The surface this binder covers is built mostly from β-strands, with small hydrophobic side chains lying among charged glutamates and arginines. It belongs to a gamma-butyrobetaine hydroxylase-like N-terminal domain-containing protein from Hyphomicrobiales.

The target sequence: MGLQPQSTVDGPLFDANDAPEEIVVARGGRDFRMSWTDGSKAETGAEQLRLRCRCAWCTRARADGEFPNAFEDVAIVAIEPFGAHAAHIRFSDGHDRGIFPWTYLRGIATGAAEAAVRPRG

The starting design, a 65-residue minibinder: QRYIFIFPYNEKKRYYYLELQEFIAENSISKEDRYIHRIKKGYIIFEIDDEELAKKAMKLVKKIQ

Co-folded model of the target and the binder:
């Protein structure tokens, strides 16, 4: 039995020109995909987003040398708009401070944004 | 079996959408349930590949409608 809510159009979920047309979160919240109206697409994983969080707490942890180099099994548990140009993303490890501008998300997914992690061998 | 919930975005209902997302995620992470959460401009779409999870989510779905 399918469950279909009544549909009405109230306006765009993400309303800035730099916002994706569609986001897909799949595989238990571990996969993150975006597509734009020009046909471009990008994808990344929840861990890659978590590693690149720029909130004040993550920034402080990196400055103190305490930021992890991996977030094993981390998943996206919620996404919502934050202003016109960003998303607020919540993670399964309890981290709920992640604000990701659309241009930053695109950079992460295309490999242009580097993770701020400690070097490893 | 896949269950699909489609909502036009309504900012006044944002906390209900968050509650539904978190409920599905919490119940999918601890189980081998599968789901796809798709967000399109103007719409929020949940695809749940688990009948029991979809039934449990129905209470929250009714709050959005």
């Amino acid at each position: 039995m399918g469950l279909q809510p009544q549909s009405t159009v109230d306006g765009p979920l993400f309303d800035a020109n730099d916002a994706p047309e569609e986001i897909v979160v799949a595989r238990g919240g571990r996969d993150f995909r975006m597509s734009w109206t020009d046909g471009s697409k990008a994808e990344t994983g929840a861990e890659q987003l978590r590693l690149r969080c720029r909130c004040a707490w993550c920034t402080r942890a990196r400055a103190d040398g305490e930021f992890p180099n991996a977030f094993e099994d981390v998943a996206i548990v919620a996404i919502e708009p934050f202003g016109a140009h960003a998303a607020h993303i919540r993670f399964s490890d309890g981290h709920d401070r992640g604000i990701f501008p659309w241009t930053y998300l695109r950079g992460i997914a295309t490999g242009a944004a580097e993770a701020a992690v400690r070097p490893r061998g | 079996q896949r269950y699909i919930f489609i909502f036009p975005y309504n900012e006044k209902k944002r906390y209900y959408y968050l509650e539904l997302q978190e409920f599905i995620a919490e119940n999918s992470i601890s189980k081998e349930d599968r789901y796809i959460h798709r967000i399109k401009k103007g719409y929020i779409i949940f695809e749940i590949d688990d009948e029991e999870l979809a039934k449990k989510a129905m209470k929250l779905v009714k709050k959005i409608q």

Every structure and outcome here comes from prediction, and none has been measured.

At the start, the binder's first helix makes most of the contacts. Its Arg14 and Glu22 form salt bridges with target Glu80 and Arg90, while its Leu18, Gln21 and Ala25 rest against target Glu80, Ala78 and Val77, respectively. A script chooses the mutations, and each mutant is compared with the parent sequence, meaning the best design so far.

The first mutant is Asn10Leu+Glu22Lys+Ile36Val. Binder Asn10 has no stable partner, Glu22 pairs with target Arg90, and Ile36, on the binder's second strand, grazes target Val24 and Val25. The calculation strongly disfavors the combination and finds no convincing bound arrangement. A lysine facing an arginine could be repelled, but the three mutations cannot be separated here.

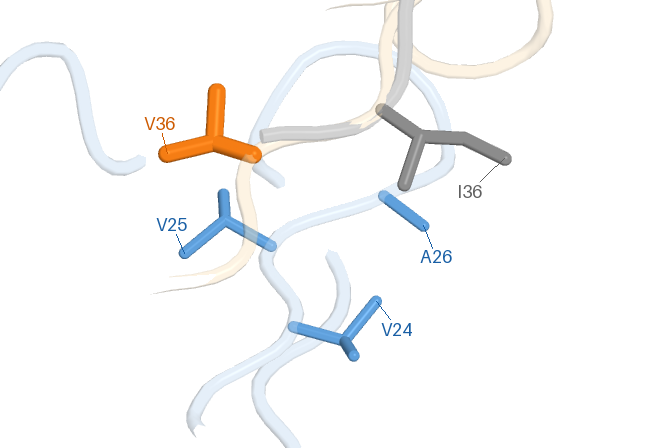
Ile36Val overlaid on the parent's pose, with the old side chain in gray, the new one in orange and target Val24, Val25 and Ala26 in blue. These views use one predicted model apiece and draw its polar contacts as dashes; the text follows the consensus of the predictions, so the two can differ.

Ala25Glu replaces the small helix residue that sits against target Val77. It is predicted to be very harmful, and the binder can no longer be placed with confidence. A methyl group suits a close approach to valine, whereas glutamate probably brings too much bulk and a charge that is costly to bury.

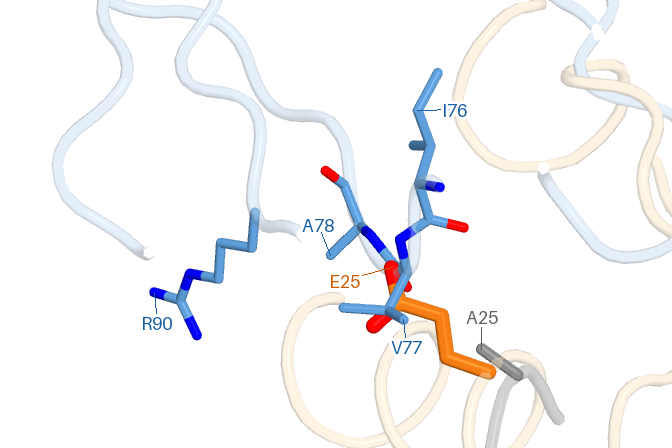
Ala25Glu overlaid on the parent's pose, beside target Ile76, Val77, Ala78 and Arg90.

In Pro8Gln+Tyr9Leu+Gln65Arg, only the loop residue Tyr9 has a contact beforehand, with target Leu13. The mutant is disfavored. It docks differently: Gln8 makes a backbone hydrogen bond with target Glu21, Leu9 has no lasting contact, and Arg65 pairs with target Glu22 while lying near the like-charged target Lys41. These new contacts apparently do not make up for leaving the earlier pose.

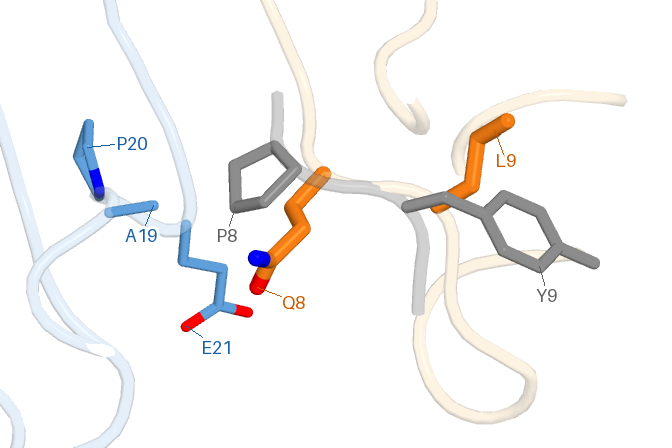
Pro8Gln and Tyr9Leu near target Ala19, Pro20 and Glu21, with the old binder overlaid on the new pose.

Glu26Tyr+Ile36Glu changes a helix residue with no regular partner and the strand residue that brushes target Val24 and Val25. The pair is predicted to be helpful and becomes the parent sequence. In a shifted pose, Tyr26 lies against target Val77 and Ser92, and Glu36 meets target Val24 and Ala26 while forming a salt bridge with target Arg33. Binder Glu22 also gains contact with target Ala78. The aromatic ring's cover of a hydrophobic patch, the new charge pair or both could be responsible.

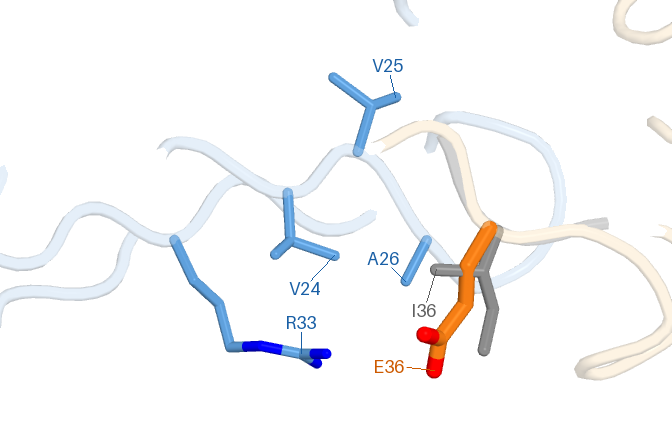
Ile36Glu with target Val24, Val25, Ala26 and Arg33.

Gln21Met+Glu22Lys alters neighbors in the helix. Gln21 touches target Ala78 and hydrogen-bonds to the backbone of target Ile79, and binder Glu22 contacts target Val77, Ala78 and Arg90. The change is predicted to be harmless but brings no gain, so it is not kept. Met21 nestles against target Ala78 and Ile79, Lys22 sits near target Arg90, and binder Leu18 moves from target Glu80 to Arg90. Methionine's packing may offset the lost polar bonds. In this setting, at least, the salt bridge is dispensable.

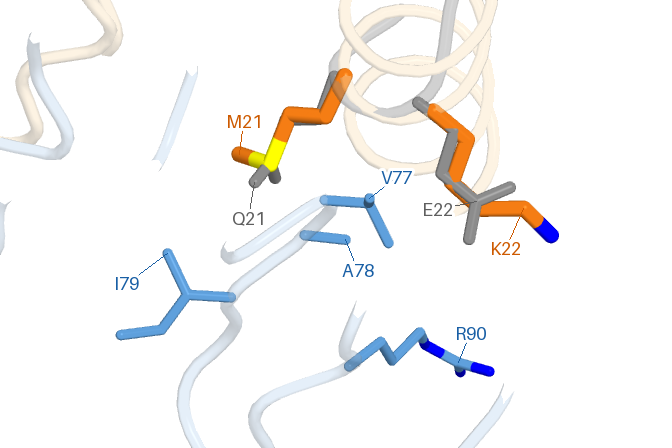
Gln21Met+Glu22Lys with target Val77, Ala78, Ile79 and Arg90.

Ile29Arg falls in the loop after the helix, where the isoleucine has a backbone hydrogen bond to target Arg30. The calculation favors it, and it is carried forward. Arg29 itself holds no stable contact, although binder Tyr35 gains a hydrogen bond to the backbone of target Gly28. An exposed loop may accommodate a charged residue better than a greasy one, but the contacts do not clearly explain the gain.

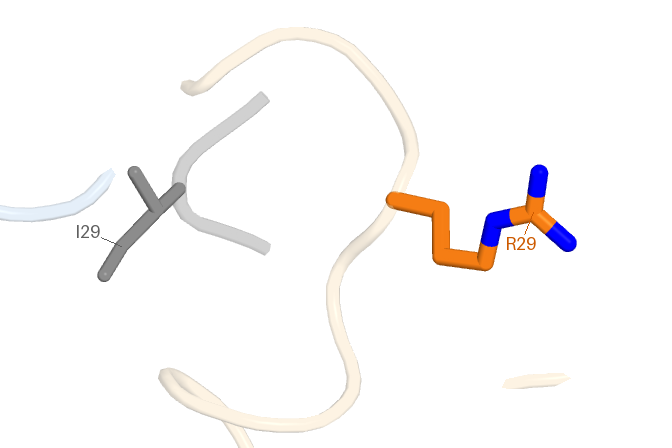
Ile29Arg, with the old binder overlaid on the new pose and no target residue close enough to draw.

Lys40Ile swaps a loop residue that leans on target Glu22. This is predicted to be harmful. Ile40 keeps that contact, while binder His37 gains one with target Val25 and binder Glu22 loses target Ala78. Lysine's positive charge is plausibly a better match for this acidic stretch of the target.

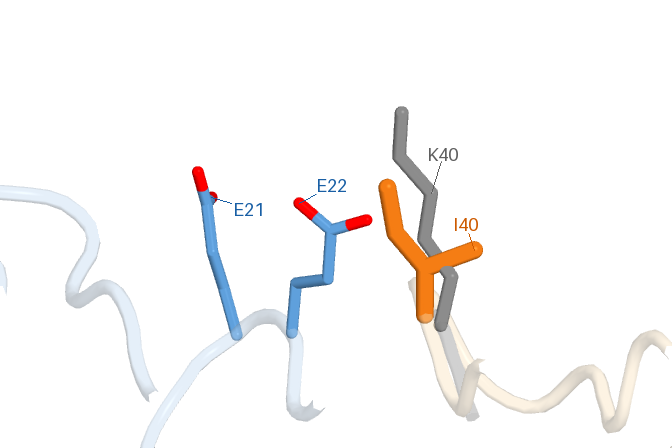
Lys40Ile beside target Glu21 and Glu22.

Next comes Asp33Glu+Glu36Lys+Lys41Phe. Binder Asp33 skims target Arg27 and Gly28, Glu36 touches target Ala26 and pairs with target Arg33, and binder Lys41 rests on target Pro12. The mutant is heavily disfavored, with no reliable docking. Reversing the charge opposite Arg33 is a reasonable suspect, though either accompanying mutation could contribute.

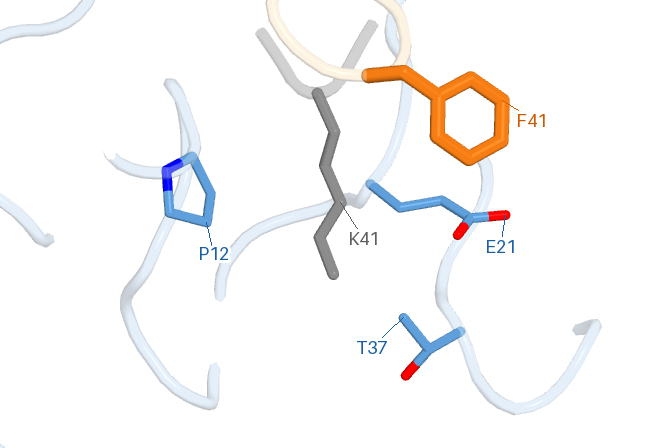
Lys41Phe overlaid on the parent's pose, near target Pro12, Glu21 and Thr37.

His37Ser shrinks a second-strand residue whose backbone hydrogen-bonds to that of target Val25. The calculation disfavors it. The pose shifts, and Ser37 pairs with the backbone of target Ile23 instead. Binder Tyr9, Glu22 and Tyr35 lose their respective contacts with target Leu13, Ala78 and Gly28, and serine is probably too small to offer packing in return.

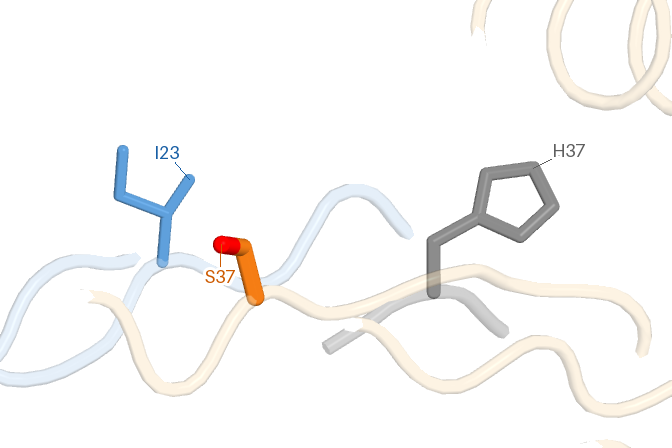
His37Ser beside target Ile23, with the old binder overlaid on the new pose.

His37Gln replaces the same histidine, again starting from its backbone bond to target Val25. The prediction is essentially neutral, and the parent sequence stays. As with serine, the backbone bond moves to target Ile23 and the same contacts are lost. However, Gln37 also presses against Ile23, and binder Arg34 reaches target Val24 and Ala26, albeit near the positive target Arg33. The extra packing may be why glutamine breaks even.

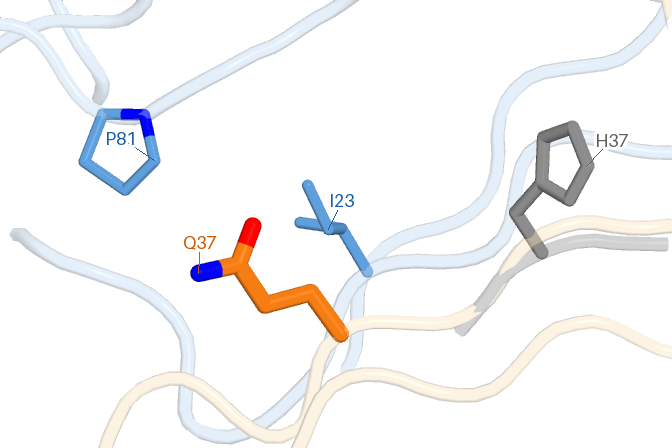
His37Gln near target Ile23 and Pro81, with the old binder overlaid on the new pose.

Gln21Leu removes the helix glutamine that touches target Ala78 and bonds to the backbone of target Ile79. It is predicted to be severely harmful, leaving no trustworthy pose. The lost hydrogen bond may not be the whole reason, since methionine is tolerated here alongside Glu22Lys. Leucine's branched side chain may fit poorly where the longer, more flexible glutamine and methionine can lie.

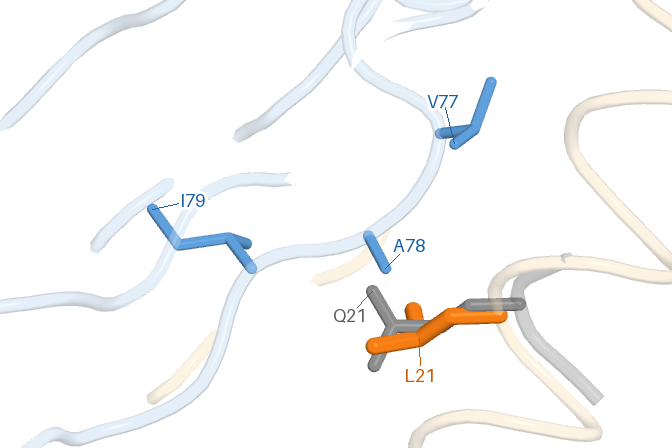
Gln21Leu with target Val77, Ala78 and Ile79.

Leu18Ile+His37Gln+Ile44Val involves the helix leucine on target Glu80, the histidine paired with target Val25, and a third-strand residue with no settled target contact. This mutant is favored and becomes the parent sequence. Ile18 stays on Glu80, Val44 remains without a partner, and Gln37 bonds to the backbone of target Ile23 while touching both it and target Pro81.

As the pose shifts, the contacts lost with His37Gln alone go again, but binder Glu22 gains a backbone bond with target Val77, Lys31 meets target Arg27, and Arg34 meets target Val24. Since His37Gln is neutral alone, one or both of the conservative mutations probably help helix and strand settle together.

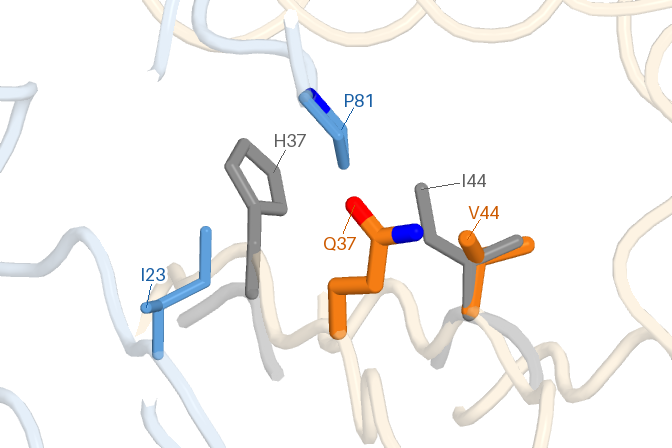
His37Gln and Ile44Val with target Ile23 and Pro81, the old binder overlaid on the new pose.

Ala25Glu+Tyr35Met+Gln37Val changes the alanine on target Val77 and two strand residues. Tyr35 pairs with the backbone of target Val25 and covers target Ile79, while Gln37 engages target Ile23 and Pro81. The calculation strongly disfavors the set and yields no dependable complex. Ala25Glu is very damaging by itself in the starting design, so this says little about the other two.

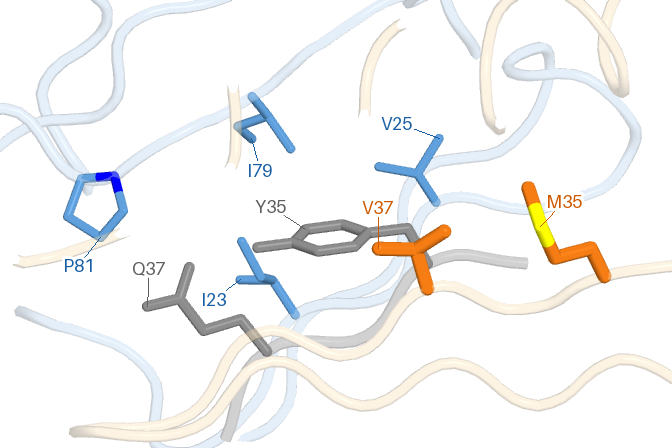
Gln37Val and Tyr35Met overlaid on the parent's pose, with target Ile23, Val25, Ile79 and Pro81.

Asn10Leu+Lys59Glu alters a loop residue and a second-helix residue, neither in steady contact with the target. The pair is predicted to be very harmful. Leu10 only grazes target Asp10, and Glu59 makes no stable contact. Binder Ile18 and Ile39 gain target Ala78 and Phe14, respectively, while Glu36 loses target Glu22. These small changes do not explain so large a drop.

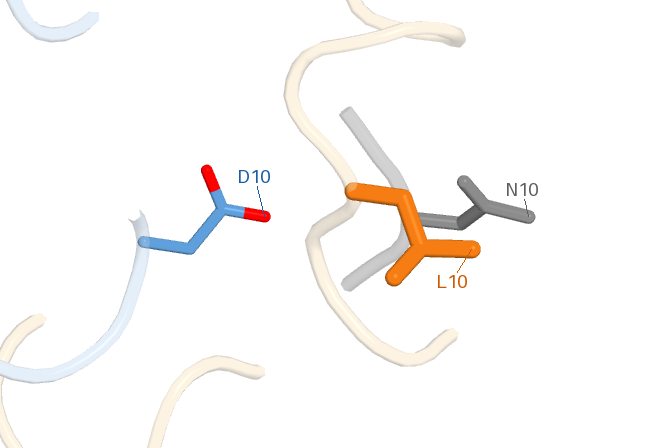
Asn10Leu near target Asp10.

Lys41Gly strips the side chain from a binder loop residue that has no fixed partner in the current pose. It is strongly disfavored. The binder shifts, with Gly41 brushing target Val9 and Glu21. Binder Tyr9 and Tyr17 gain contacts, but Lys31 leaves target Arg27 and Arg34 leaves target Val24 and Ala26. Glycine may loosen the loop that positions the second strand.

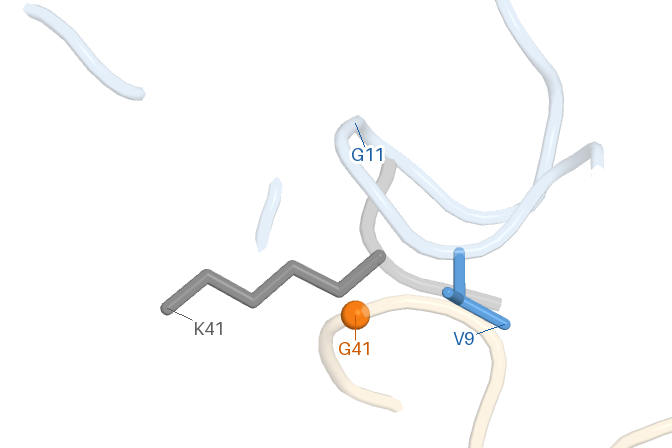
Lys41Gly near target Val9 and Gly11, with the old binder overlaid on the new pose.

Ser28Ala+Asp49Glu affects two loops, where Ser28 lightly touches target Gly28 and Asp49 has no consistent partner. The mutations are predicted to be harmful. Neither new residue holds on to the target, so the contacts explain little. Serine and aspartate often stabilize turns, and the cost may lie in the binder's own shape.

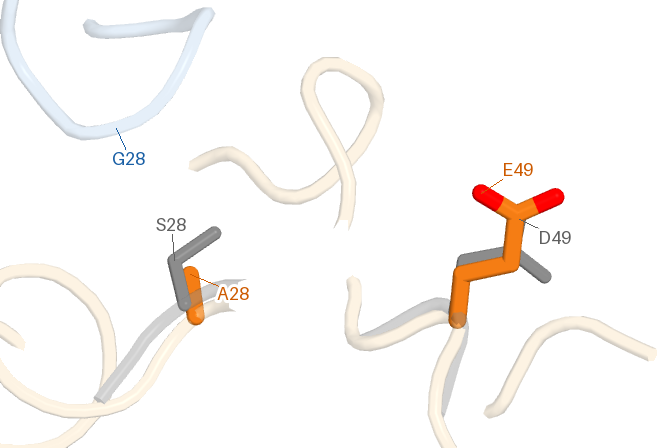
Ser28Ala+Asp49Glu with target Gly28.

Leu60Ile exchanges isomers in the second helix, at a position that does not engage the target. The calculation finds it harmless, with no advantage, and it is not kept. Ile60 likewise stays out of the interface, which probably accounts for the lack of effect.

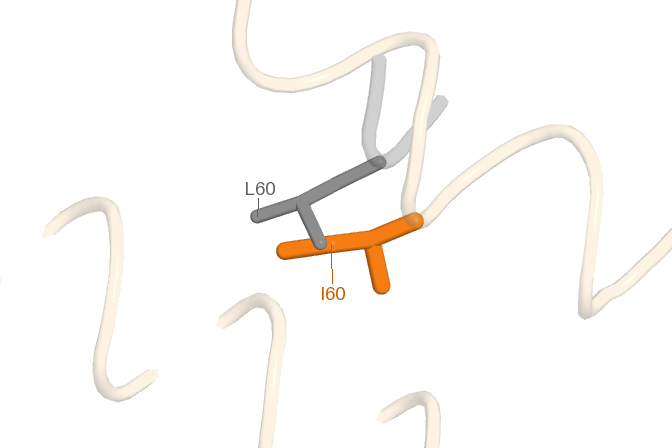
Leu60Ile, with no target residue close enough to draw.

The best design overall carries Leu18Ile+Glu26Tyr+Ile29Arg+Ile36Glu+His37Gln+Ile44Val. It is strongly favored over the start, and its interface is predicted with confidence.

Its sequence: QRYIFIFPYNEKKRYYYIELQEFIAYNSRSKEDRYEQRIKKGYVIFEIDDEELAKKAMKLVKKIQ

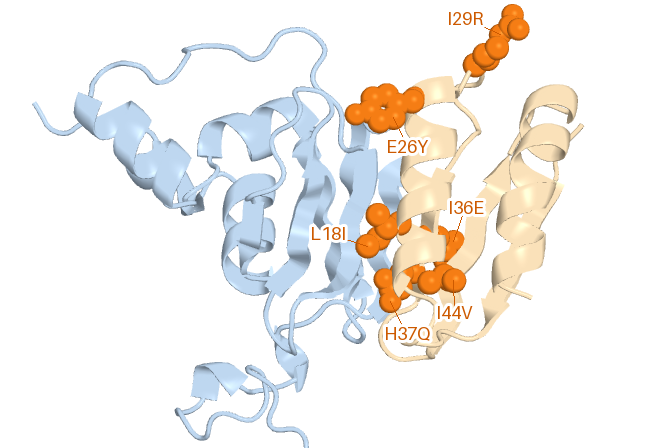
The final complex, with the target in pale blue, the binder in pale orange and the side chains that differ from the start as orange spheres.

The predictions favor a binder that holds this target with both a helix and a strand. Along the helix, they favor Arg14 and an aliphatic residue 18 at target Glu80, a flexible residue such as Gln21 at target Ala78 and Ile79, and a small Ala25 with an aromatic Tyr26 over target Val77. Binder Glu22 complements target Arg90, although lysine is tolerated there together with Met21.

Along the strand and the loop beyond it, binder Tyr35, Gln37 and Ile39 pair their backbones with target Val25, Ile23 and Glu21. The favored side chains are large enough to pack as well: Tyr35 on target Ile79, Gln37 on target Ile23 and Pro81, and Ile39 on target Pro20, Ile23 and Trp102. Lysine is preferred to isoleucine at binder position 40, beside the target's glutamates. Binder Glu36 ends up against target Glu22 and Val24 without its earlier salt bridge, so that charge pair appears optional.

In the binder, the predictions argue against glutamate at 25, leucine at 21, serine at 37 and glycine at 41. They also counsel care with loops, where even a residue that makes no target contact may help hold the helix and strand in place.